# Fitting a minibinder to a sigma-70 region 2 domain

An arginine stands at one edge of this target site, beside a patch of leucines and valines rimmed by other charged residues. The target is an RNA polymerase sigma-70 region 2 domain-containing protein from Micromonosporaceae, and an 85-residue minibinder meets it with helices 1 and 3.

Target sequence: MVPEPRRSLRPVALPNAFCAIVAERRLLKDLAYRLLGSGGAAEHAVRLTYVRWYTMPQQEQDGIDSPAAWLVGTLVRICVDLLETPKL

Starting binder: LRALLIIAYRLLRLIKEIDRDMHGELTPSSKREIKILIRQTEELIKEVEEQIRKGRHGVGREELKNKLIEISIKLVLIVIAAINA

A model of the two together, with the target as the first chain:
């Protein structure tokens, strides 16, 4: 029943904040890969981005006009920080 | 600042690839915006290179990072619009 309901969500993607967050994960991963040059680093940056989003109080989430813009901006900041401090 | 320069160059490459590869999928407005983004990224790279050449990196680094972020946001929104069109 649940094995492969929908591997690509672009057709239903981006109708509102809930769906936009899910649909954009693939785009964010691709962007991070292009900026960092490593799939592992890209996945790490994306995971950190969503952790920051989901740990945010609901009221703050509701105050964000464009979740997509917030996600991209947060991702890019993380990407810059990863290259500036290669402690990993 | 070198990390910012690396990312700015990679972003410029990506914008140019999108301009080339998605040209038929972009609206006239998005095509114009893509060209603006290319110019803005090139200007950002010049600003970062100048700060590196002068040996300083503290004064304008956050502003330069914010410009990079703004360009990235606009690019992704253009791509999302093209996919949904």

All structures and outcomes here are computed predictions, and real binding may differ. Each mutant is made from the baseline, the best design so far. Target residues are labelled as such; all others belong to the binder.

## The central patch and its charged rim

Problem. L4 grazes target V80, R10 hydrogen-bonds to the backbone of target L35 and L36, and I73 rests on target A69, V72 and G73. For predicted binding, is the L4N, R10I and I73A mutant an upgrade or a downgrade?

Solution. A large downgrade, so the starting design stays. The mutant cannot be placed reliably on the target. Isoleucine cannot make arginine's side-chain hydrogen bonds, and alanine covers less surface than isoleucine. Either loss could matter, as could L4N.

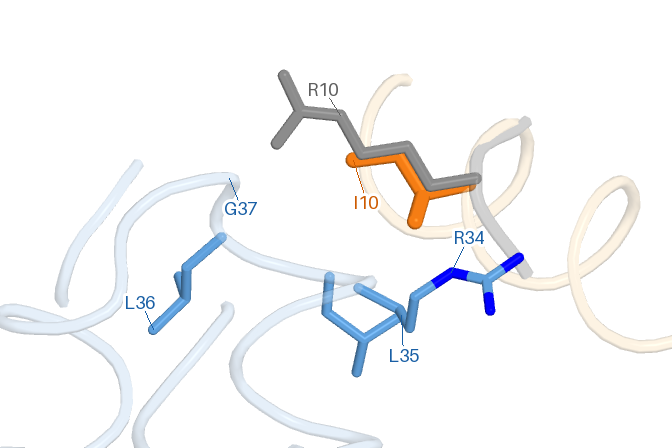
R10I laid onto the baseline pose near target R34, L35, L36 and G37, with the old side chain gray, the new one orange and target residues blue. Only one of the repeated predictions is pictured each time, with dashes for its possible hydrogen bonds; the description keeps to bonds found in a majority of the models.

Problem. R61 only brushes target E84, while I83 lies against target L27. Give a verdict on R61Q with I83L: is predicted binding tighter, looser or the same?

Solution. About the same, and neither replacement is kept. Q61 hydrogen-bonds to target E84, L83 still covers target L27, and I73 loses touch with target G73. These small changes may offset one another.

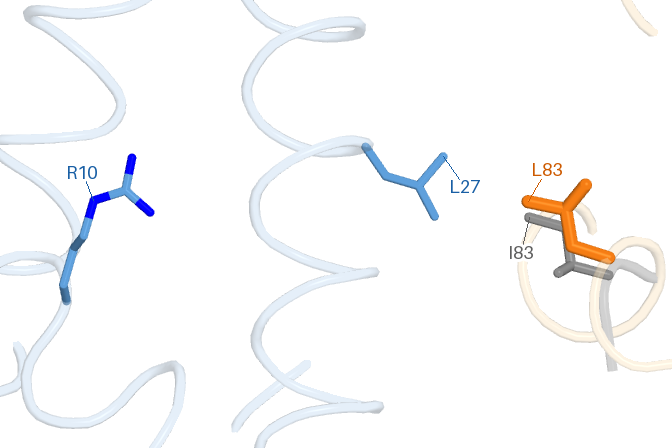
I83L with target R10 and L27.

Problem. K65 forms a salt bridge with target D81, and I83 contacts target L27. Sort K65L with I83E into one of three predicted bins: stronger binder, weaker binder or no change.

Solution. Stronger binder, and both replacements join the baseline. L65 settles against target R77 and V80, E83 forms a salt bridge with target R26, and R61 takes over the pairing with target D81. I73 loses its contact with target G73. The gain may come from extra nonpolar packing, the new charge pairs or both.

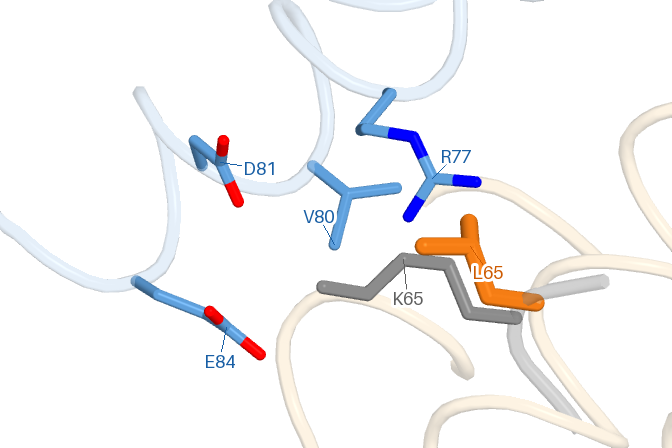
K65L with target R77, V80, D81 and E84.

## Helix 1 and the neighbouring face of helix 3

Problem. A3, near the start of helix 1, sits against target L83 and E84. Is A3G expected to give the target a stronger partner than the baseline?

Solution. No, an equivalent one, so it is set aside. The backbones of L1, G3 and L4 hydrogen-bond to target E84, perhaps because removing the methyl group makes room. V76 gains contact with target L27, but E83 loses its bridge to target R26.

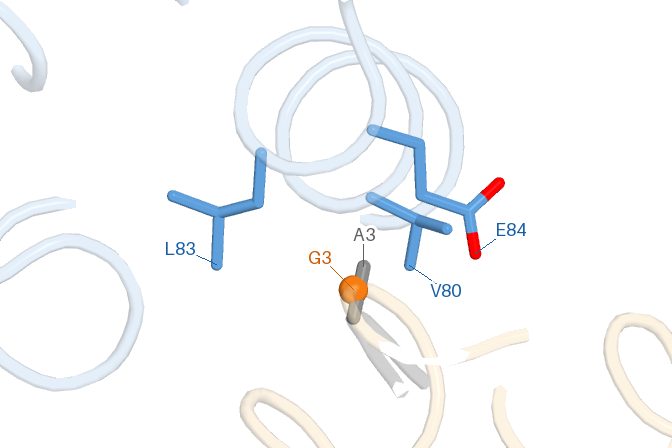
A3G with target V80, L83 and E84.

Problem. A3 touches target L83 and E84, I7 nestles among target L35, C79, V80 and L83, and I80 meets target E24 and L27. Is combining A3G, I7A and I80S a predicted upgrade or downgrade?

Solution. An upgrade, and all three carry forward. G3 and A7 hardly reach the target, but L1's backbone hydrogen-bonds to target E84, L4 rests on target V80, and S80 hydrogen-bonds to target E24. Smaller side chains may let helix 1 seat differently, and a hydroxyl may suit the glutamate better than isoleucine does. A3G alone makes little difference, so the gain appears to need at least one of its companions.

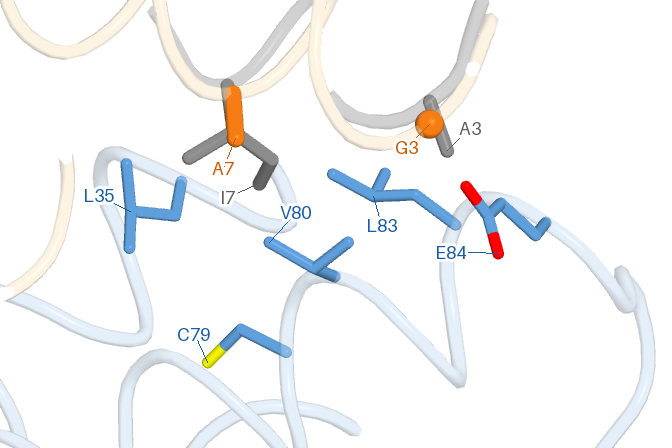
I7A and A3G with target L35, C79, V80, L83 and E84.

Problem. R2 skims target E84, and E17 forms a salt bridge with target R34. What is the verdict on R2E with E17D: tighter, looser or the same modelled binding?

Solution. Much the same, and the baseline stands. E2 remains at the fringe, while the shorter D17 still pairs with target R34. Either acid seems able to serve at position 17.

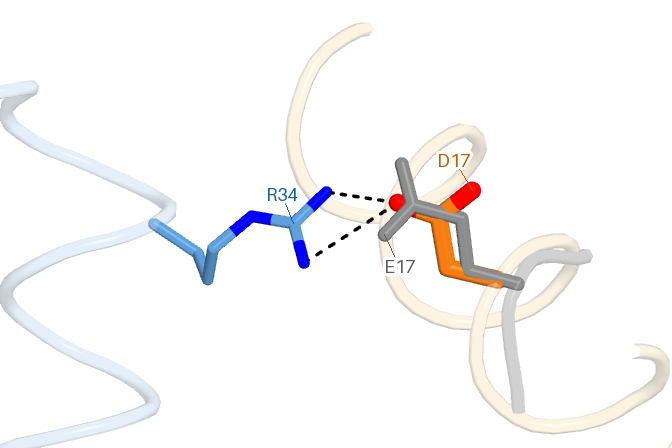
E17D with target R34.

Problem. L11 lightly touches target L31 and L35, I69 lies over target G73 and V76, and E83 pairs with target R26. Where does the prediction put L11F, I69A and E83H together: stronger binder, weaker binder or no change?

Solution. Weaker binder, and the mutant is dropped. F11 makes fuller contact with target L31 and L35, but A69 scarcely reaches its old partners and H83 forms no salt bridge. Glycine has no side chain, so covering target G73 probably takes bulk from the binder. The losses may together outweigh the ring's added packing.

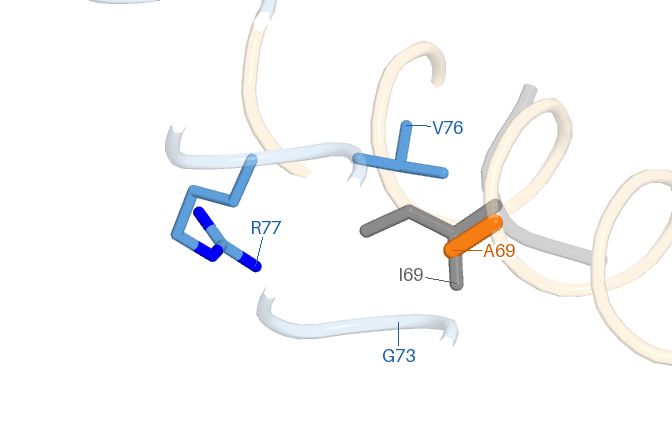
I69A with target G73, V76 and R77.

Problem. G3 brushes target V80, L83 and E84, L68 rests on target V76, and S80 hydrogen-bonds to target E24. Would G3R, L68F and S80A give the target a stronger predicted partner?

Solution. No, a weaker one, and none is kept. R3 lies against target L83 and hydrogen-bonds to its backbone, F68 reaches target L35 and V76, and A80 gives up serine's hydrogen bond. L1, L4 and R61 lose their respective contacts with target E84, V80 and D81. The added bulk may gain local contacts while unseating the surroundings.

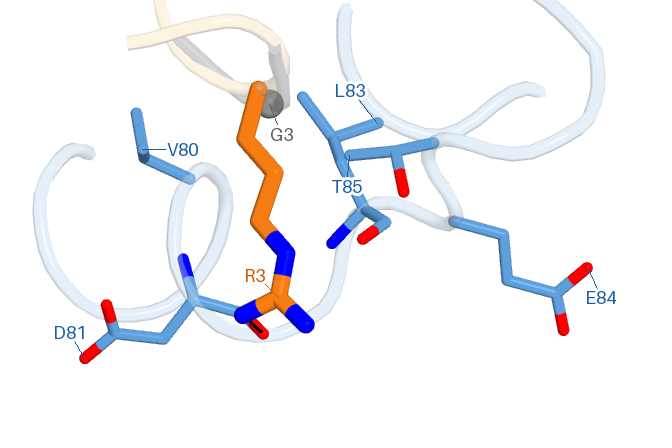
G3R with target V80, D81, L83, E84 and T85.

## The amino-terminal half of helix 3

Problem. R61 forms salt bridges with target D81 and E84. For computed binding, is R61Y an upgrade or a downgrade?

Solution. Neither; it is a sideways move, and R61 stays. Y61 only grazes target V80, D81 and E84, while G3 gains a backbone hydrogen bond to target E84. The bridges may be worth little, as is common near solvent, or the new bond may compensate.

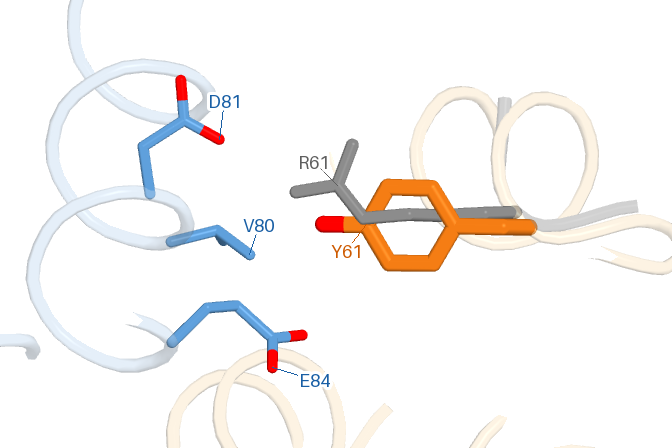
R61Y with target V80, D81 and E84.

Problem. R61 pairs with target D81 and E84, whereas E43 in helix 2 and L64 in helix 3 make no lasting target contact. Judge E43Q, R61L and L64Y together: is expected binding tighter, looser or the same?

Solution. About the same, leaving the baseline unchanged. None of the new side chains engages the target steadily. G3's backbone again bonds to target E84, and L4 leaves target V80. This adds to the evidence that R61's bridges are dispensable.

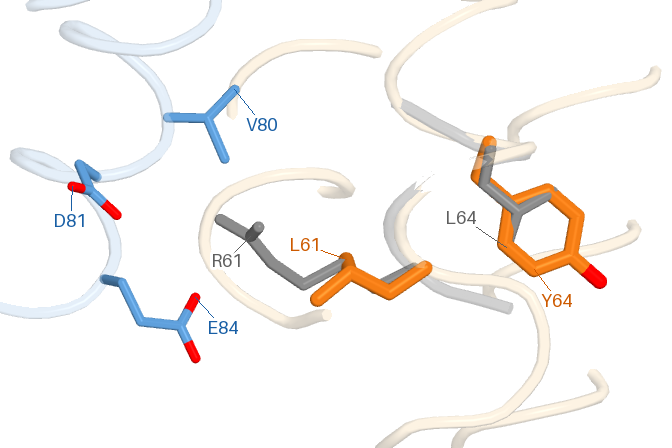
R61L and L64Y with target V80, D81 and E84.

Problem. L68 sits against target V76 in the nonpolar patch. Which predicted bin takes L68Y: stronger binder, weaker binder or no change?

Solution. Weaker binder, so leucine remains. Y68 touches both target V76 and V80, but the distant bridge from E83 to target R26 disappears. A3G alone loses that bridge without penalty, so the likelier cause is a large ring fitting this spot poorly.

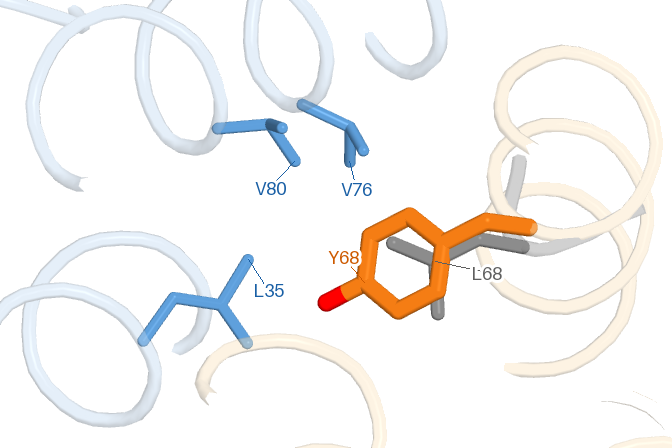
L68Y with target L35, V76 and V80.

## Across the two-helix face

Problem. G3 skims target V80, L83 and E84, R10 bonds to the backbone of target L35 and L36, and L65 leans on target R77 and V80. Are G3N, R10G and L65Y predicted to give the target a stronger partner?

Solution. No, a far weaker one, which is discarded. No dependable bound arrangement emerges, so its contacts are unknown. Glycine removes R10's hydrogen-bonding group and can destabilize a helix, while the larger residues at 3 and 65 could crowd the interface.

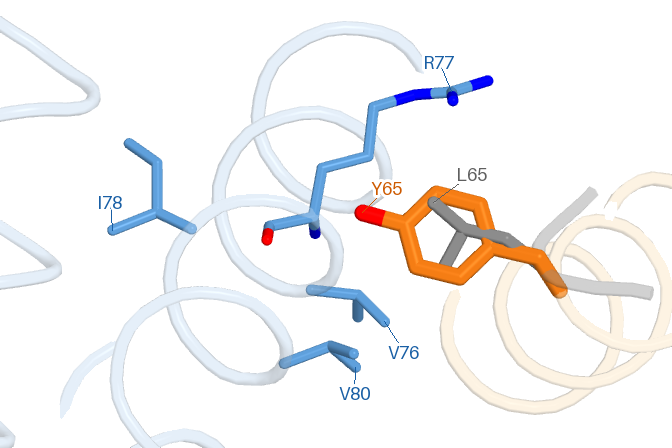
L65Y with target V76, R77, I78 and V80.

Problem. G3 lies near target V80, L83 and E84, S72 grazes target L31, V72 and V76, and the binder's V76 rests on target L27 and V72. Do G3R, S72Y and V76N upgrade or downgrade modelled binding?

Solution. They downgrade it sharply, and the baseline holds. The mutant's placement is too uncertain to show contacts. Tyrosine may not fit where serine does, asparagine would face nonpolar surface with a polar amide, and arginine could crowd position 3.

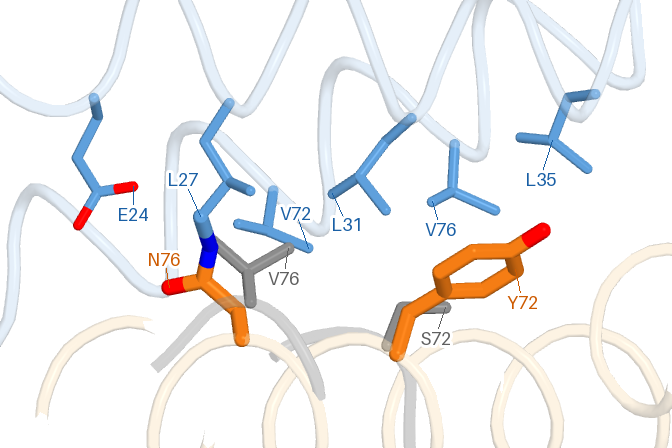
V76N and S72Y with target E24, L27, L31, L35, V72 and V76.

Problem. L1, in the loop at the binder's amino terminus, hydrogen-bonds through its backbone to target E84. Give a verdict on L1G: tighter, looser or the same predicted binding?

Solution. Much tighter in the prediction, and this mutant becomes the baseline. G1 keeps the same backbone bond, so its contacts do not explain the gain. Glycine's flexibility might help the terminus settle beside target E84.

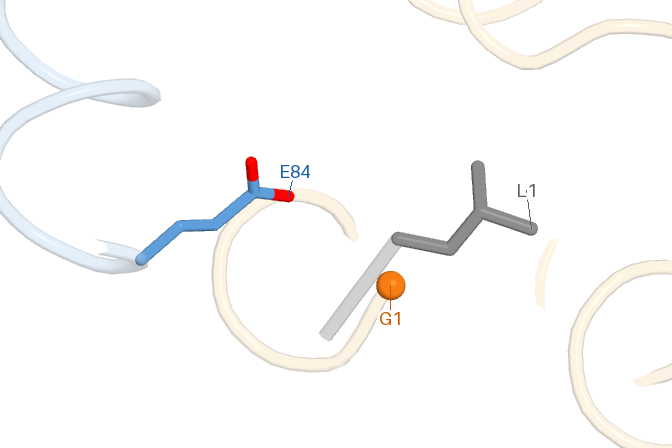
L1G with target E84.

Problem. R2 brushes target E84, L68 contacts target V76, and S80 now only skims target E24 and L27. Sort the R2H, L68W and S80V mutant by its prediction: stronger binder, weaker binder or no change.

Solution. A far weaker binder is predicted, with no trustworthy placement, and nothing carries forward. Tryptophan is a plausible culprit because tyrosine at 68 is unfavorable by itself, although H2 and V80 may contribute.

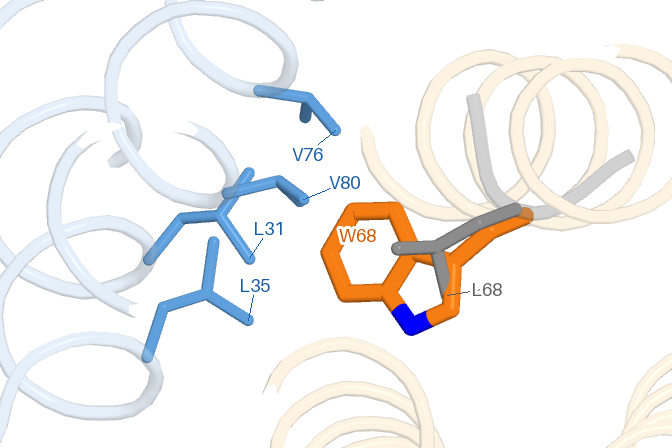
L68W with target L31, L35, V76 and V80.

Problem. R2 grazes target E84, and V79 grazes target L27. R10 lies along target R34 and L35 and bonds to the backbone of target L35 and L36. Should we expect R2H, R10W and V79L to give the target a stronger partner?

Solution. No, a far weaker one is expected, and the baseline stays. The modelled complex is unreliable. Tryptophan probably cannot reproduce arginine's hydrogen bonds at the end of the target helix, though this mutant does not isolate that replacement.

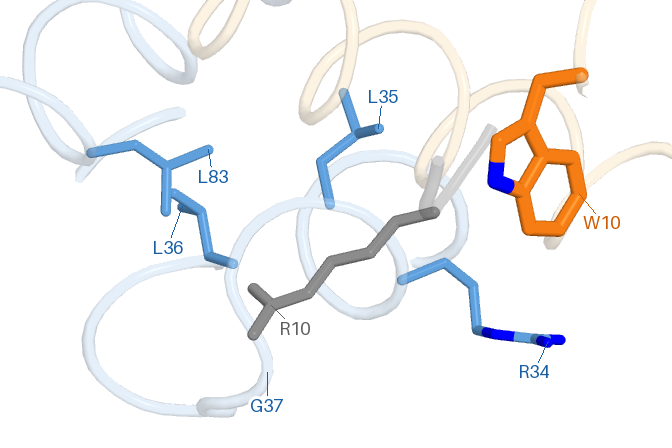
R10W laid onto the baseline pose near target R34, L35, L36, G37 and L83.

## The whole interface

The best design carries L1G, A3G, I7A, K65L, I80S and I83E. Its interface is confidently modelled, and it is predicted to bind far better than the start.

Final binder: GRGLLIAAYRLLRLIKEIDRDMHGELTPSSKREIKILIRQTEELIKEVEEQIRKGRHGVGREELLNKLIEISIKLVLIVSAAENA

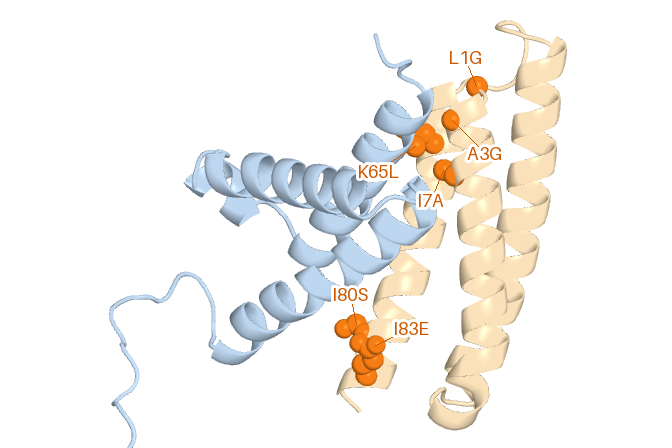
The final complex, with the target pale blue, the binder pale orange and side chains that differ from the start as orange spheres.

The predictions favor an aliphatic stripe on helix 3, where L65, L68, I69, I73 and V76 cover target L27, A69, V72, G73, V76, R77 and V80. On helix 1, L4, I6 and L14 add packing, and R10 bonds to the target's backbone. Every mutant lacking R10 fares far worse, though each has other replacements too.

Small residues are favored near target L83 and E84, most clearly glycine at 1. G3 and A7 help as part of a set with S80. Around the rim, acids at 17, 62 and 83 meet target R34, R77 and R26 respectively, though no single bridge is shown to be essential, and position 61 tolerates varied side chains.

The predictions argue against an aromatic ring at 68. Less certainly, because the evidence comes from combined replacements, they also discourage bulk at 3 or 72, alanine at 69 or 73, and a polar side chain at 76.